Engineer: The site on this DUF4911 domain-containing protein from Bacteroidota combines greasy helical side chains, a strand with exposed backbone and scattered charges. How does a 90-residue minibinder cover the grease while satisfying the polar groups?

The target sequence is: MKPPIYKTKEMESKLIIKRYKIPEDLLMDILRILFGNNIKHKIIGIQQVQNSVLLNVNFDLNSIKNREAKENMEGILADYSEYMKGLLGDTVLMLDEDDDETEY

The starting binder is: GIINIDITVTYIDKNGDIVTLDFTIEIDTDKNILKKYIVTDSNGKEVIVFVLGKKLDDGERIIILIQIQDEDDDDPIYIFIFIPLFKKKQ

Predicted starting complex, target first:
């Protein structure tokens, strides 16, 4: 008699792919988090004018390491965004984004 | 300054074929690198290569990340290269 094989939809439903736009200034920090936690990711495009990378990241939200890494990198991105927003006297940085310059 | 780096990568593709990519990247040691290349492999197939490069805070090395992407493969090949900047002034 064989034991039942456990297939859980919870494992499948907690596998997500999230797309990020990563500024060049943060790129190595984000990649260090992803590689250091063995989190699958794929560069899908670059924005030469904005010096940004489009990145797909595969998170397993069943994994504590993955949830912590996701929170960490999103916190880094949010802090950066808030810092740049606080420099809105320099709105040029936000207005220089041009998605039609993306190289997929 | 400007340096050129010749890169040769050999791997086994999803079809089990041995593949070699040869390409040259141009590094301005004072700038970060964000580039996309379309490289023809040794079997005549086009492969997308993303090259990301940054001078490390020690000022003595450049780290280069290369992502090799085969079509819709969700498992790209990653290569890290550390390139010393020769500073023999002491």
């Amino acid at each position: 008699m064989k034991p039942p094989i456990y297939k859980t939809k919870e494992m499948e439903s907690k596998l997500i792919i999230k797309r990020y736009k990563i500024p060049e200034d943060l790129l190595m920090d984000i990649l260090r988090i992803l590689f250091g936690n063995n989190i699958k990711h794929k560069i899908i495009g670059i924005q030469q004018v904005q010096n940004s990378v489009l990145l797909n990241v595969n998170f397993d939200l069943n994994s504590i390491k993955n949830r912590e890494a996701k929170e960490n990198m999103e916190g880094i991105l949010a802090d950066y965004s808030e810092y740049m927003k606080g420099l809105l006297g320099d709105t040029v940085l936000m207005l220089d984004e041009d998605d039609d310059e993306t190289e997929y | 300054g400007i340096i050129n780096i010749d890169i040769t990568v050999t791997y086994i593709d999803k079809n089990g074929d041995i593949v070699t990519l040869d390409f040259t990247i141009e590094i301005d040691t004072d700038k970060n690198i964000l580039k996309k290349y379309i490289v023809t492999d040794s079997n005549g197939k086009e492969v997308i290569v993303f090259v990301l490069g940054k001078k490390l805070d020690d000022g003595e090395r450049i780290i280069i990340l290369i992502q090799i992407q085969d079509e819709d493969d969700d498992d790209p090949i990653y290569i890290f290269i550390f390139i010393p900047l020769f500073k023999k002034k002491q």

Analyst: It begins by laying its own strands across the site. All structures and binding effects here are computed, not measured. Each round edits the baseline, the best binder so far.

Engineer: Binder Gln69, on strand 5, rests against target Lys42. Does Gln69 to Ser cost any predicted binding?

Analyst: No, it gains, and becomes the baseline. Serine only grazes Lys42, so a smaller side chain may simply fit more easily here.

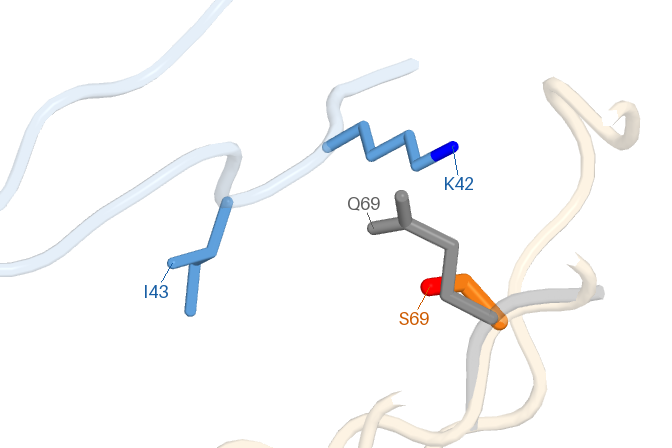
Gln69 to Ser near target Lys42 and Ile43, with the old side chain gray, the new one orange and target residues blue. These views use one predicted model apiece and draw its polar contacts as dashes; the text counts only contacts that most of the models share.

Engineer: Binder Leu34, on strand 3, touches target Asn51 and hydrogen-bonds through backbone to Gln48. Leu65, on strand 5, brushes target Met28, Leu31 and Ile43. Leu34 to Asn with Leu65 to Tyr would impair recognition. True?

Analyst: True, severely, as modelled. Asn34 bonds to target Glu24 instead, while Tyr65 packs against all three neighbors and bonds to target His41. Losing leucine's hold may outweigh that, but the edits aren't separated.

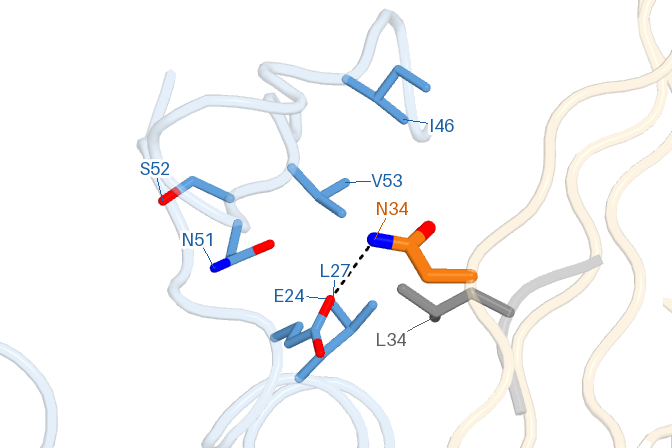
Leu34 to Asn, with target Glu24, Ile46, Asn51 and Val53.

Engineer: Take that same leucine by target Gln48 and Asn51. Is Leu34 to Glu alone better, worse or the same?

Analyst: Far worse, by prediction, with no reliable binding arrangement. A negative charge probably suits neither the nearby hydrophobic side chains nor target Glu24.

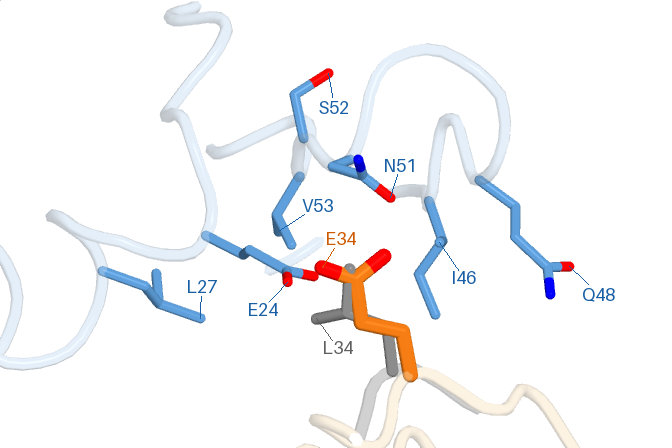
Leu34 to Glu, with target Glu24, Gln48, Asn51 and Val53.

Engineer: Binder Val47, on strand 4, has no consistent target contact. True or false: Val47 to Ile would favor binding.

Analyst: False; predicted binding is unaffected, and valine stays. Isoleucine makes no lasting contact either.

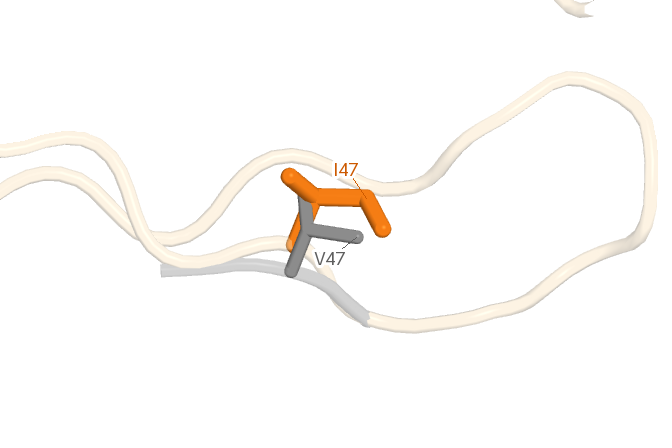
Val47 to Ile, with no target residue close enough to draw.

Engineer: Binder Lys36, on strand 3, just grazes target Ile46 in this baseline. Does Lys36 to Leu do anything?

Analyst: Yes, it greatly weakens predicted binding. Leucine also grazes Ile46, and binder Leu34 now packs there, so the contacts don't explain the loss. Lysine reaches target Tyr104 in the starting model, hinting that length and charge matter.

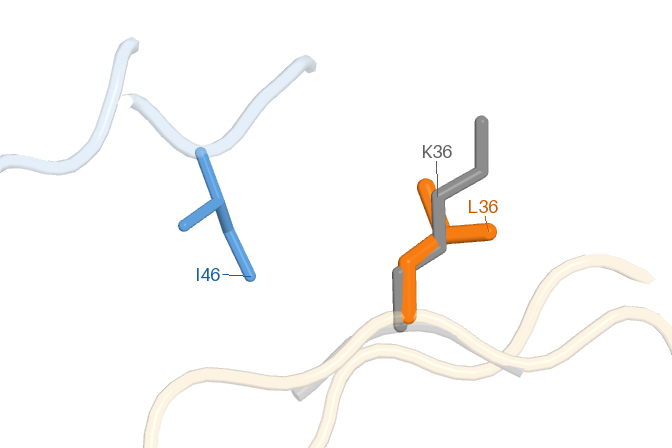
Lys36 to Leu beside target Ile46.

Engineer: Binder Asn32, in a loop, touches and hydrogen-bonds to target Glu24. Phe50, on strand 4, covers target Ile43 through Ile46. What's your estimate for Asn32 to Gln with Phe50 to Val?

Analyst: Much weaker binding, by this estimate. Gln32 touches Glu24 without the bond, Val50 reaches only Ile43, and binder Asp75 loses its salt bridge to target Lys40. Valine is plausibly too small to cover the strand, though either edit could be responsible.

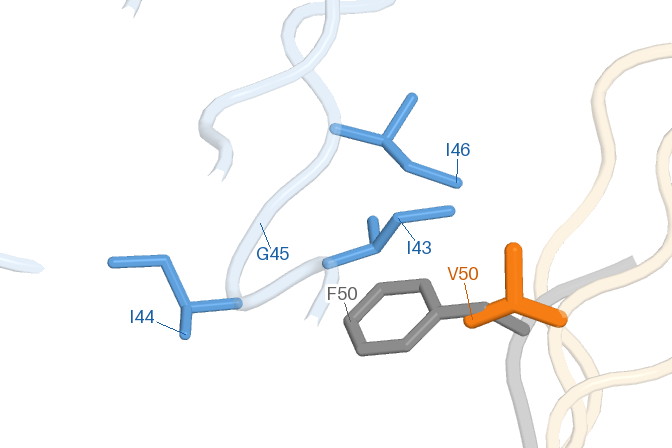
Phe50 to Val, with target Ile43, Ile44, Gly45 and Ile46.

Engineer: Binder Leu52, on strand 4, contacts target Leu27 and Ile43. Gln67, on strand 5, touches Ile43 and bonds to its backbone. Do Leu52 to Glu and Gln67 to His cost us anything?

Analyst: Yes, the predicted loss is large, and the binder has no dependable placement. Burying a charge or disturbing that backbone bond could each account for it.

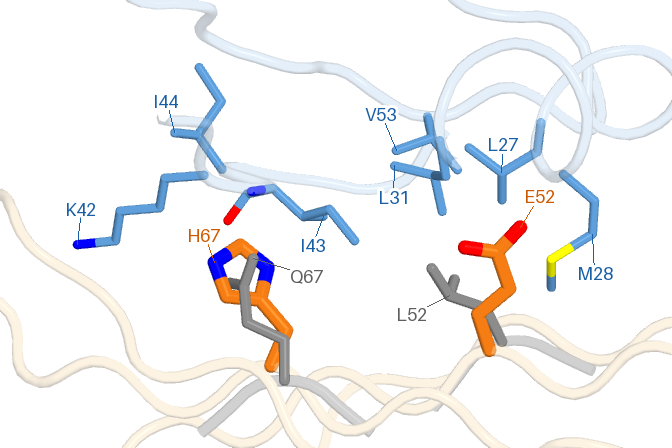
Leu52 to Glu and Gln67 to His, overlaid on the earlier pose, with target Leu27, Lys42 and Ile43.

Engineer: Binder Leu65 skims target Met28, Leu31 and Ile43, and loop residue Asp70 skims target Lys42. Leu65 to Ala with Asp70 to Asn would impair recognition. True?

Analyst: Not true; modelled recognition stays steady, as does the baseline. Ala65 meets Met28, and Asn70 forms a backbone hydrogen bond with Lys42. Leucine may contribute little, or the edits may offset each other.

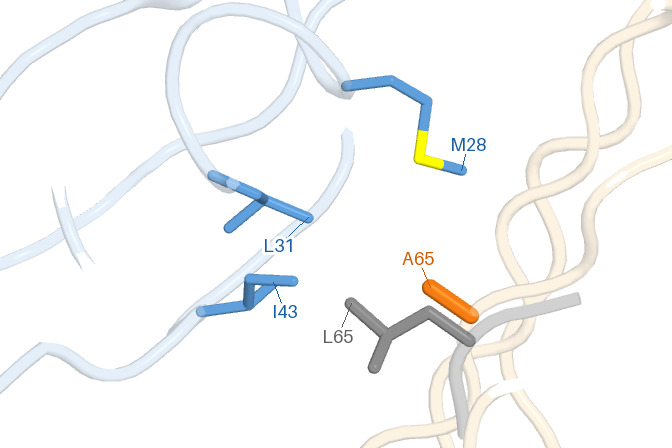
Leu65 to Ala, with target Met28, Leu31 and Ile43.

Engineer: Back to binder Leu52, against target Leu27 and Ile43. How does Leu52 to Gln compare with the baseline?

Analyst: About the same in the prediction, so leucine stays. Glutamine keeps Leu27 and bonds to target Glu24's backbone, while binder Tyr78 loses its bond to target His41. An uncharged polar group seems tolerable when it finds a partner.

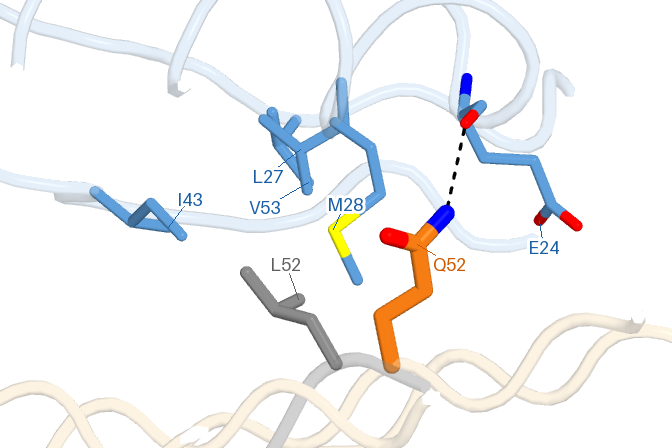
Leu52 to Gln, with target Glu24, Leu27 and Ile43.

Engineer: On strand 6, binder Tyr78 and Phe80 both lean on target Phe35. Tyr78 also touches target His41 and bonds to its backbone. True or false: Tyr78 to Gly with Phe80 to Tyr would favor binding.

Analyst: False; it is expected to disfavor binding strongly. Gly78 loses steady contact, whereas Tyr80 still meets Phe35. That suggests the missing ring at 78, without isolating it.

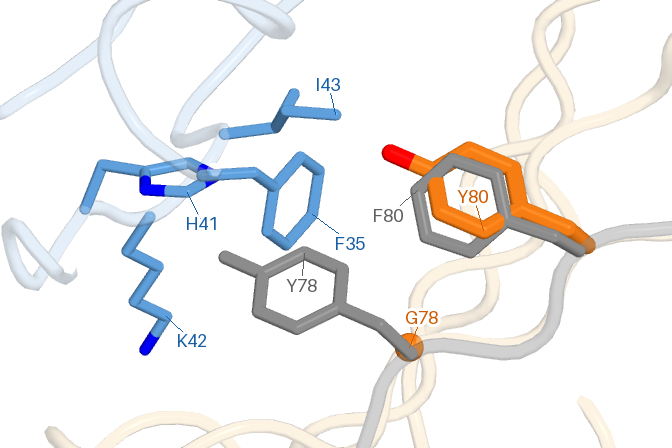
Tyr78 to Gly and Phe80 to Tyr, with target Phe35 and His41.

Engineer: And Phe80 to Val alone, replacing that ring against target Phe35? Does it do anything?

Analyst: Yes, computed binding falls sharply. Valine contacts target Met28 instead, and binder Phe50 slips off target Ile44 and Gly45. Ring-to-ring packing probably helps seat the whole sheet.

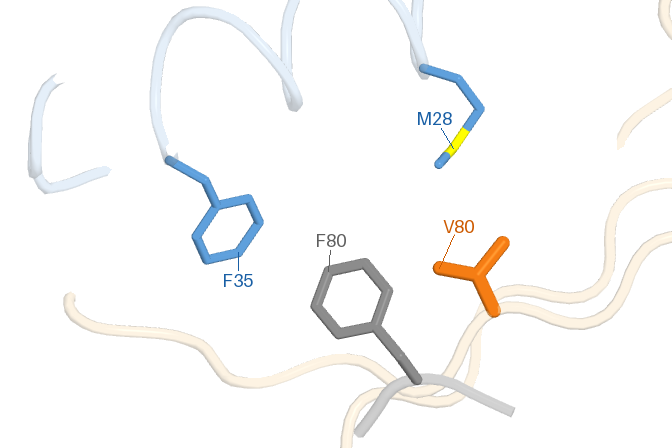
Phe80 to Val, with target Met28 and Phe35.

Engineer: Binder Ile63, on strand 5, lies against target Met28. Would you estimate that Ile63 to Ala strengthens, weakens or preserves binding?

Analyst: Preserves it, by this estimate, and the baseline stands. Alanine loses the contact, which therefore looks dispensable.

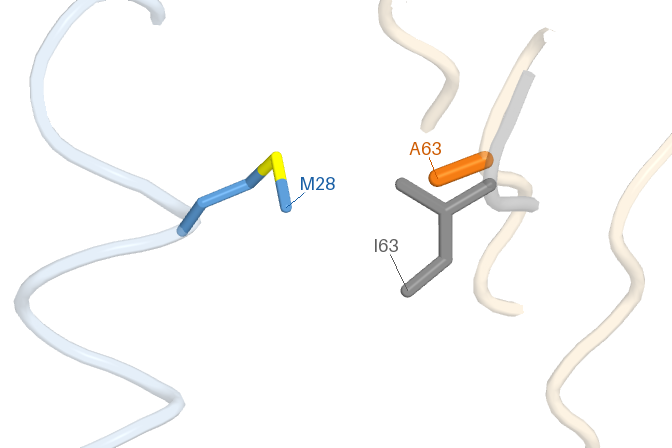
Ile63 to Ala beside target Met28.

Engineer: Binder Ser69 hardly reaches target Lys42. Does Ser69 to Glu carry a cost?

Analyst: Yes, predicted binding drops, even though glutamate packs against Lys42 and forms a salt bridge. Pairing charges may not repay the water they shed. With glutamine also trailing serine, a short side chain seems preferable.

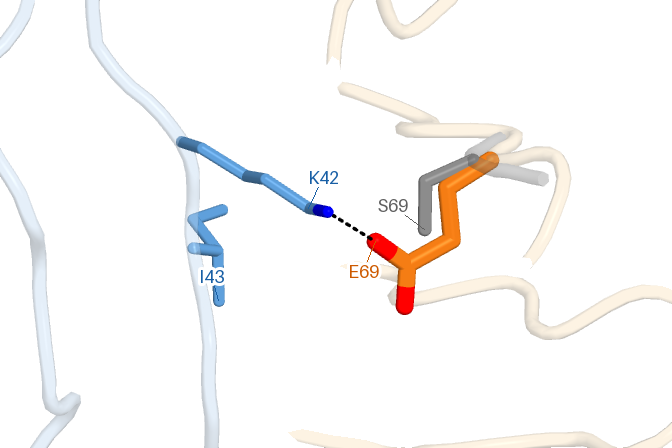
Ser69 to Glu, with target Lys42 and Ile43.

Engineer: Binder Lys54, on strand 4, touches target Met28. Lys54 to Arg would impair recognition. True?

Analyst: Not true; it holds level in the model, and we keep lysine. Arginine makes the same contact, presumably because both offer a long, flexible stem.

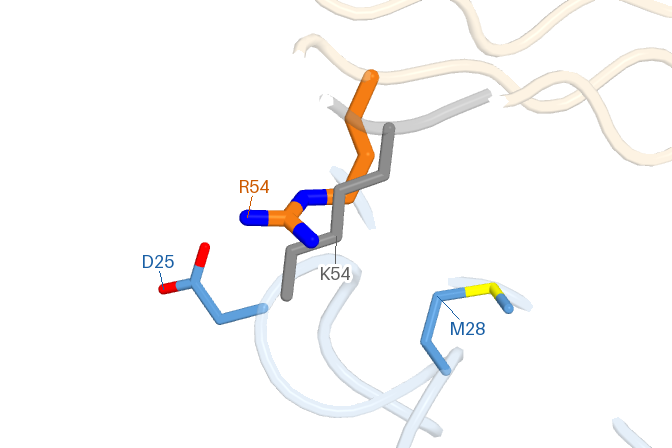
Lys54 to Arg, with target Asp25 and Met28.

Engineer: Binder Leu65 still sits loosely by target Met28, Leu31 and Ile43. Is Leu65 to Phe better, worse or the same?

Analyst: Better, by prediction, and it joins Ser69 in the baseline. The ring packs against target Leu31, Phe35 and Ile43, apparently filling hydrophobic space that leucine leaves open. Tyrosine also reaches this patch, but its variant carries Leu34 to Asn, so it can't be judged alone.

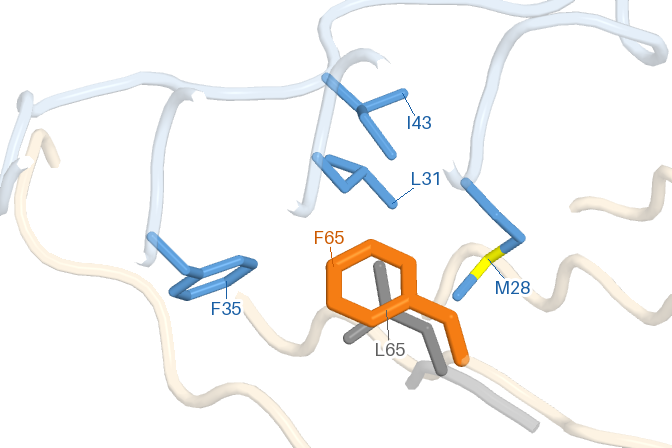
Leu65 to Phe, with target Met28, Leu31, Phe35 and Ile43.

Engineer: Binder Lys36 now lies against target Glu103 and Tyr104, bonding to Tyr104's backbone, while Ser69 brushes target Lys42. True or false: Lys36 to Leu with Ser69 to Ala would favor binding.

Analyst: False; the prediction is weaker. Leu36 gives up the target's tail for Ile46, Ala69 still brushes Lys42, and binder Phe50 shifts. Leu36 is the likelier cause, given its earlier loss alone.

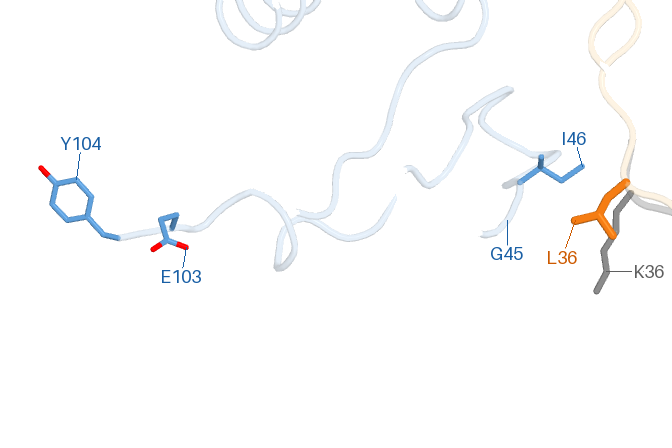
Lys36 to Leu, with target Ile46, Glu103 and Tyr104.

Engineer: Binder Phe50 spans target Ile43 through Ile46. Does Phe50 to Tyr change anything?

Analyst: Not really, it's predicted to be neutral, so phenylalanine remains. Tyrosine keeps most of the packing and bonds to the backbone of target Ile44 and Gly45. Those bonds may merely replace bonds to water.

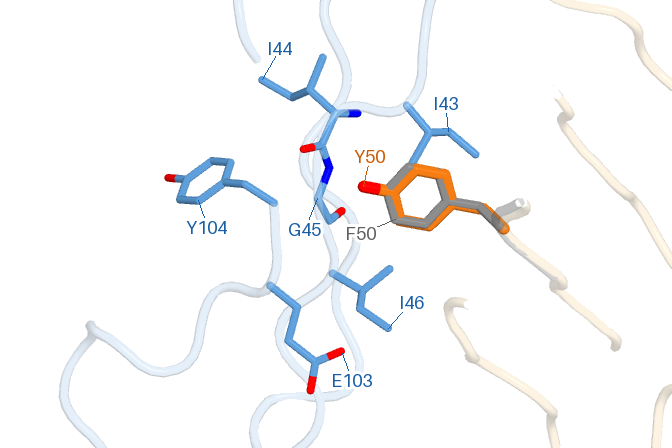
Phe50 to Tyr, with target Ile43, Ile44, Gly45 and Ile46.

Engineer: Binder Lys35, on strand 3, grazes target Ile46 and Gln48. Loop residue Glu71 has a backbone hydrogen bond with target Lys42. Your estimate for Lys35 to Arg with Glu71 to Phe?

Analyst: Binding is preserved, by this estimate, and neither is adopted. Arg35 grazes the same pair, while Phe71 loses the bond and only brushes Lys42. Both positions seem peripheral.

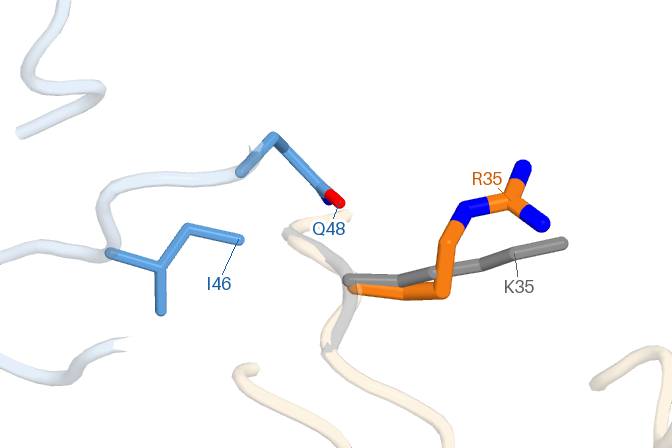
Lys35 to Arg, with target Ile46 and Gln48.

Engineer: Binder Asp22, on strand 2, has no stable target contact. Lys36 touches target Glu103 and Tyr104 and bonds to the latter's backbone. Do Asp22 to Thr and Lys36 to Arg cost us binding?

Analyst: No, predicted binding improves, and both are kept. Arg36 retains those contacts, adds packing on target Ile46 and forms a salt bridge with Glu103. Thr22 stays out of contact, making arginine the likelier contributor, though it isn't tested alone.

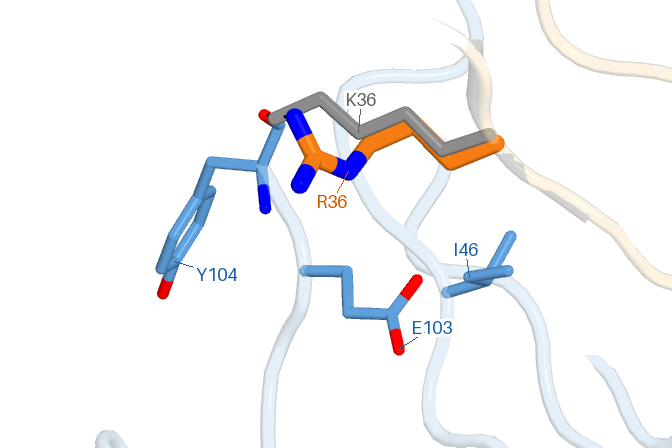
Lys36 to Arg, with target Ile46, Glu103 and Tyr104.

Engineer: Which design is best overall?

Analyst: This one, carrying Asp22 to Thr, Lys36 to Arg, Leu65 to Phe and Gln69 to Ser. It is predicted to bind far better than the start, with a confidently modelled interface.

Its sequence is: GIINIDITVTYIDKNGDIVTLTFTIEIDTDKNILKRYIVTDSNGKEVIVFVLGKKLDDGERIIIFIQISDEDDDDPIYIFIFIPLFKKKQ

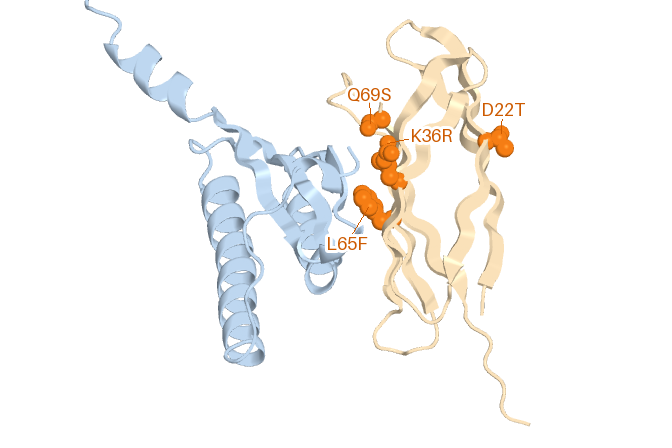
The whole final complex, with the target pale blue, the binder pale orange and side chains that differ from the start as orange spheres.

Engineer: So what does this target want from a binder?

Analyst: The predictions favor an aromatic core: binder Phe65 and Phe80 against target Phe35, probably Tyr78 beside them, and phenylalanine or tyrosine at 50 across target Ile43 through Ile46. Around it, they favor leucine at 34, a long positive side chain at 36 facing target Glu103 and Tyr104, and small serine at 69. Binder Asn32 and Gln67 supply hydrogen bonds, though neither is tested alone, while positions 47, 54 and 63 tolerate the edits tried, and 52 accepts glutamine.

They disfavor glutamate at 34 or 69, leucine at 36 and valine at 80, and more tentatively a charge at 52 or small residues at 50 and 78. An added hydrogen bond or salt bridge does not by itself promise stronger predicted binding.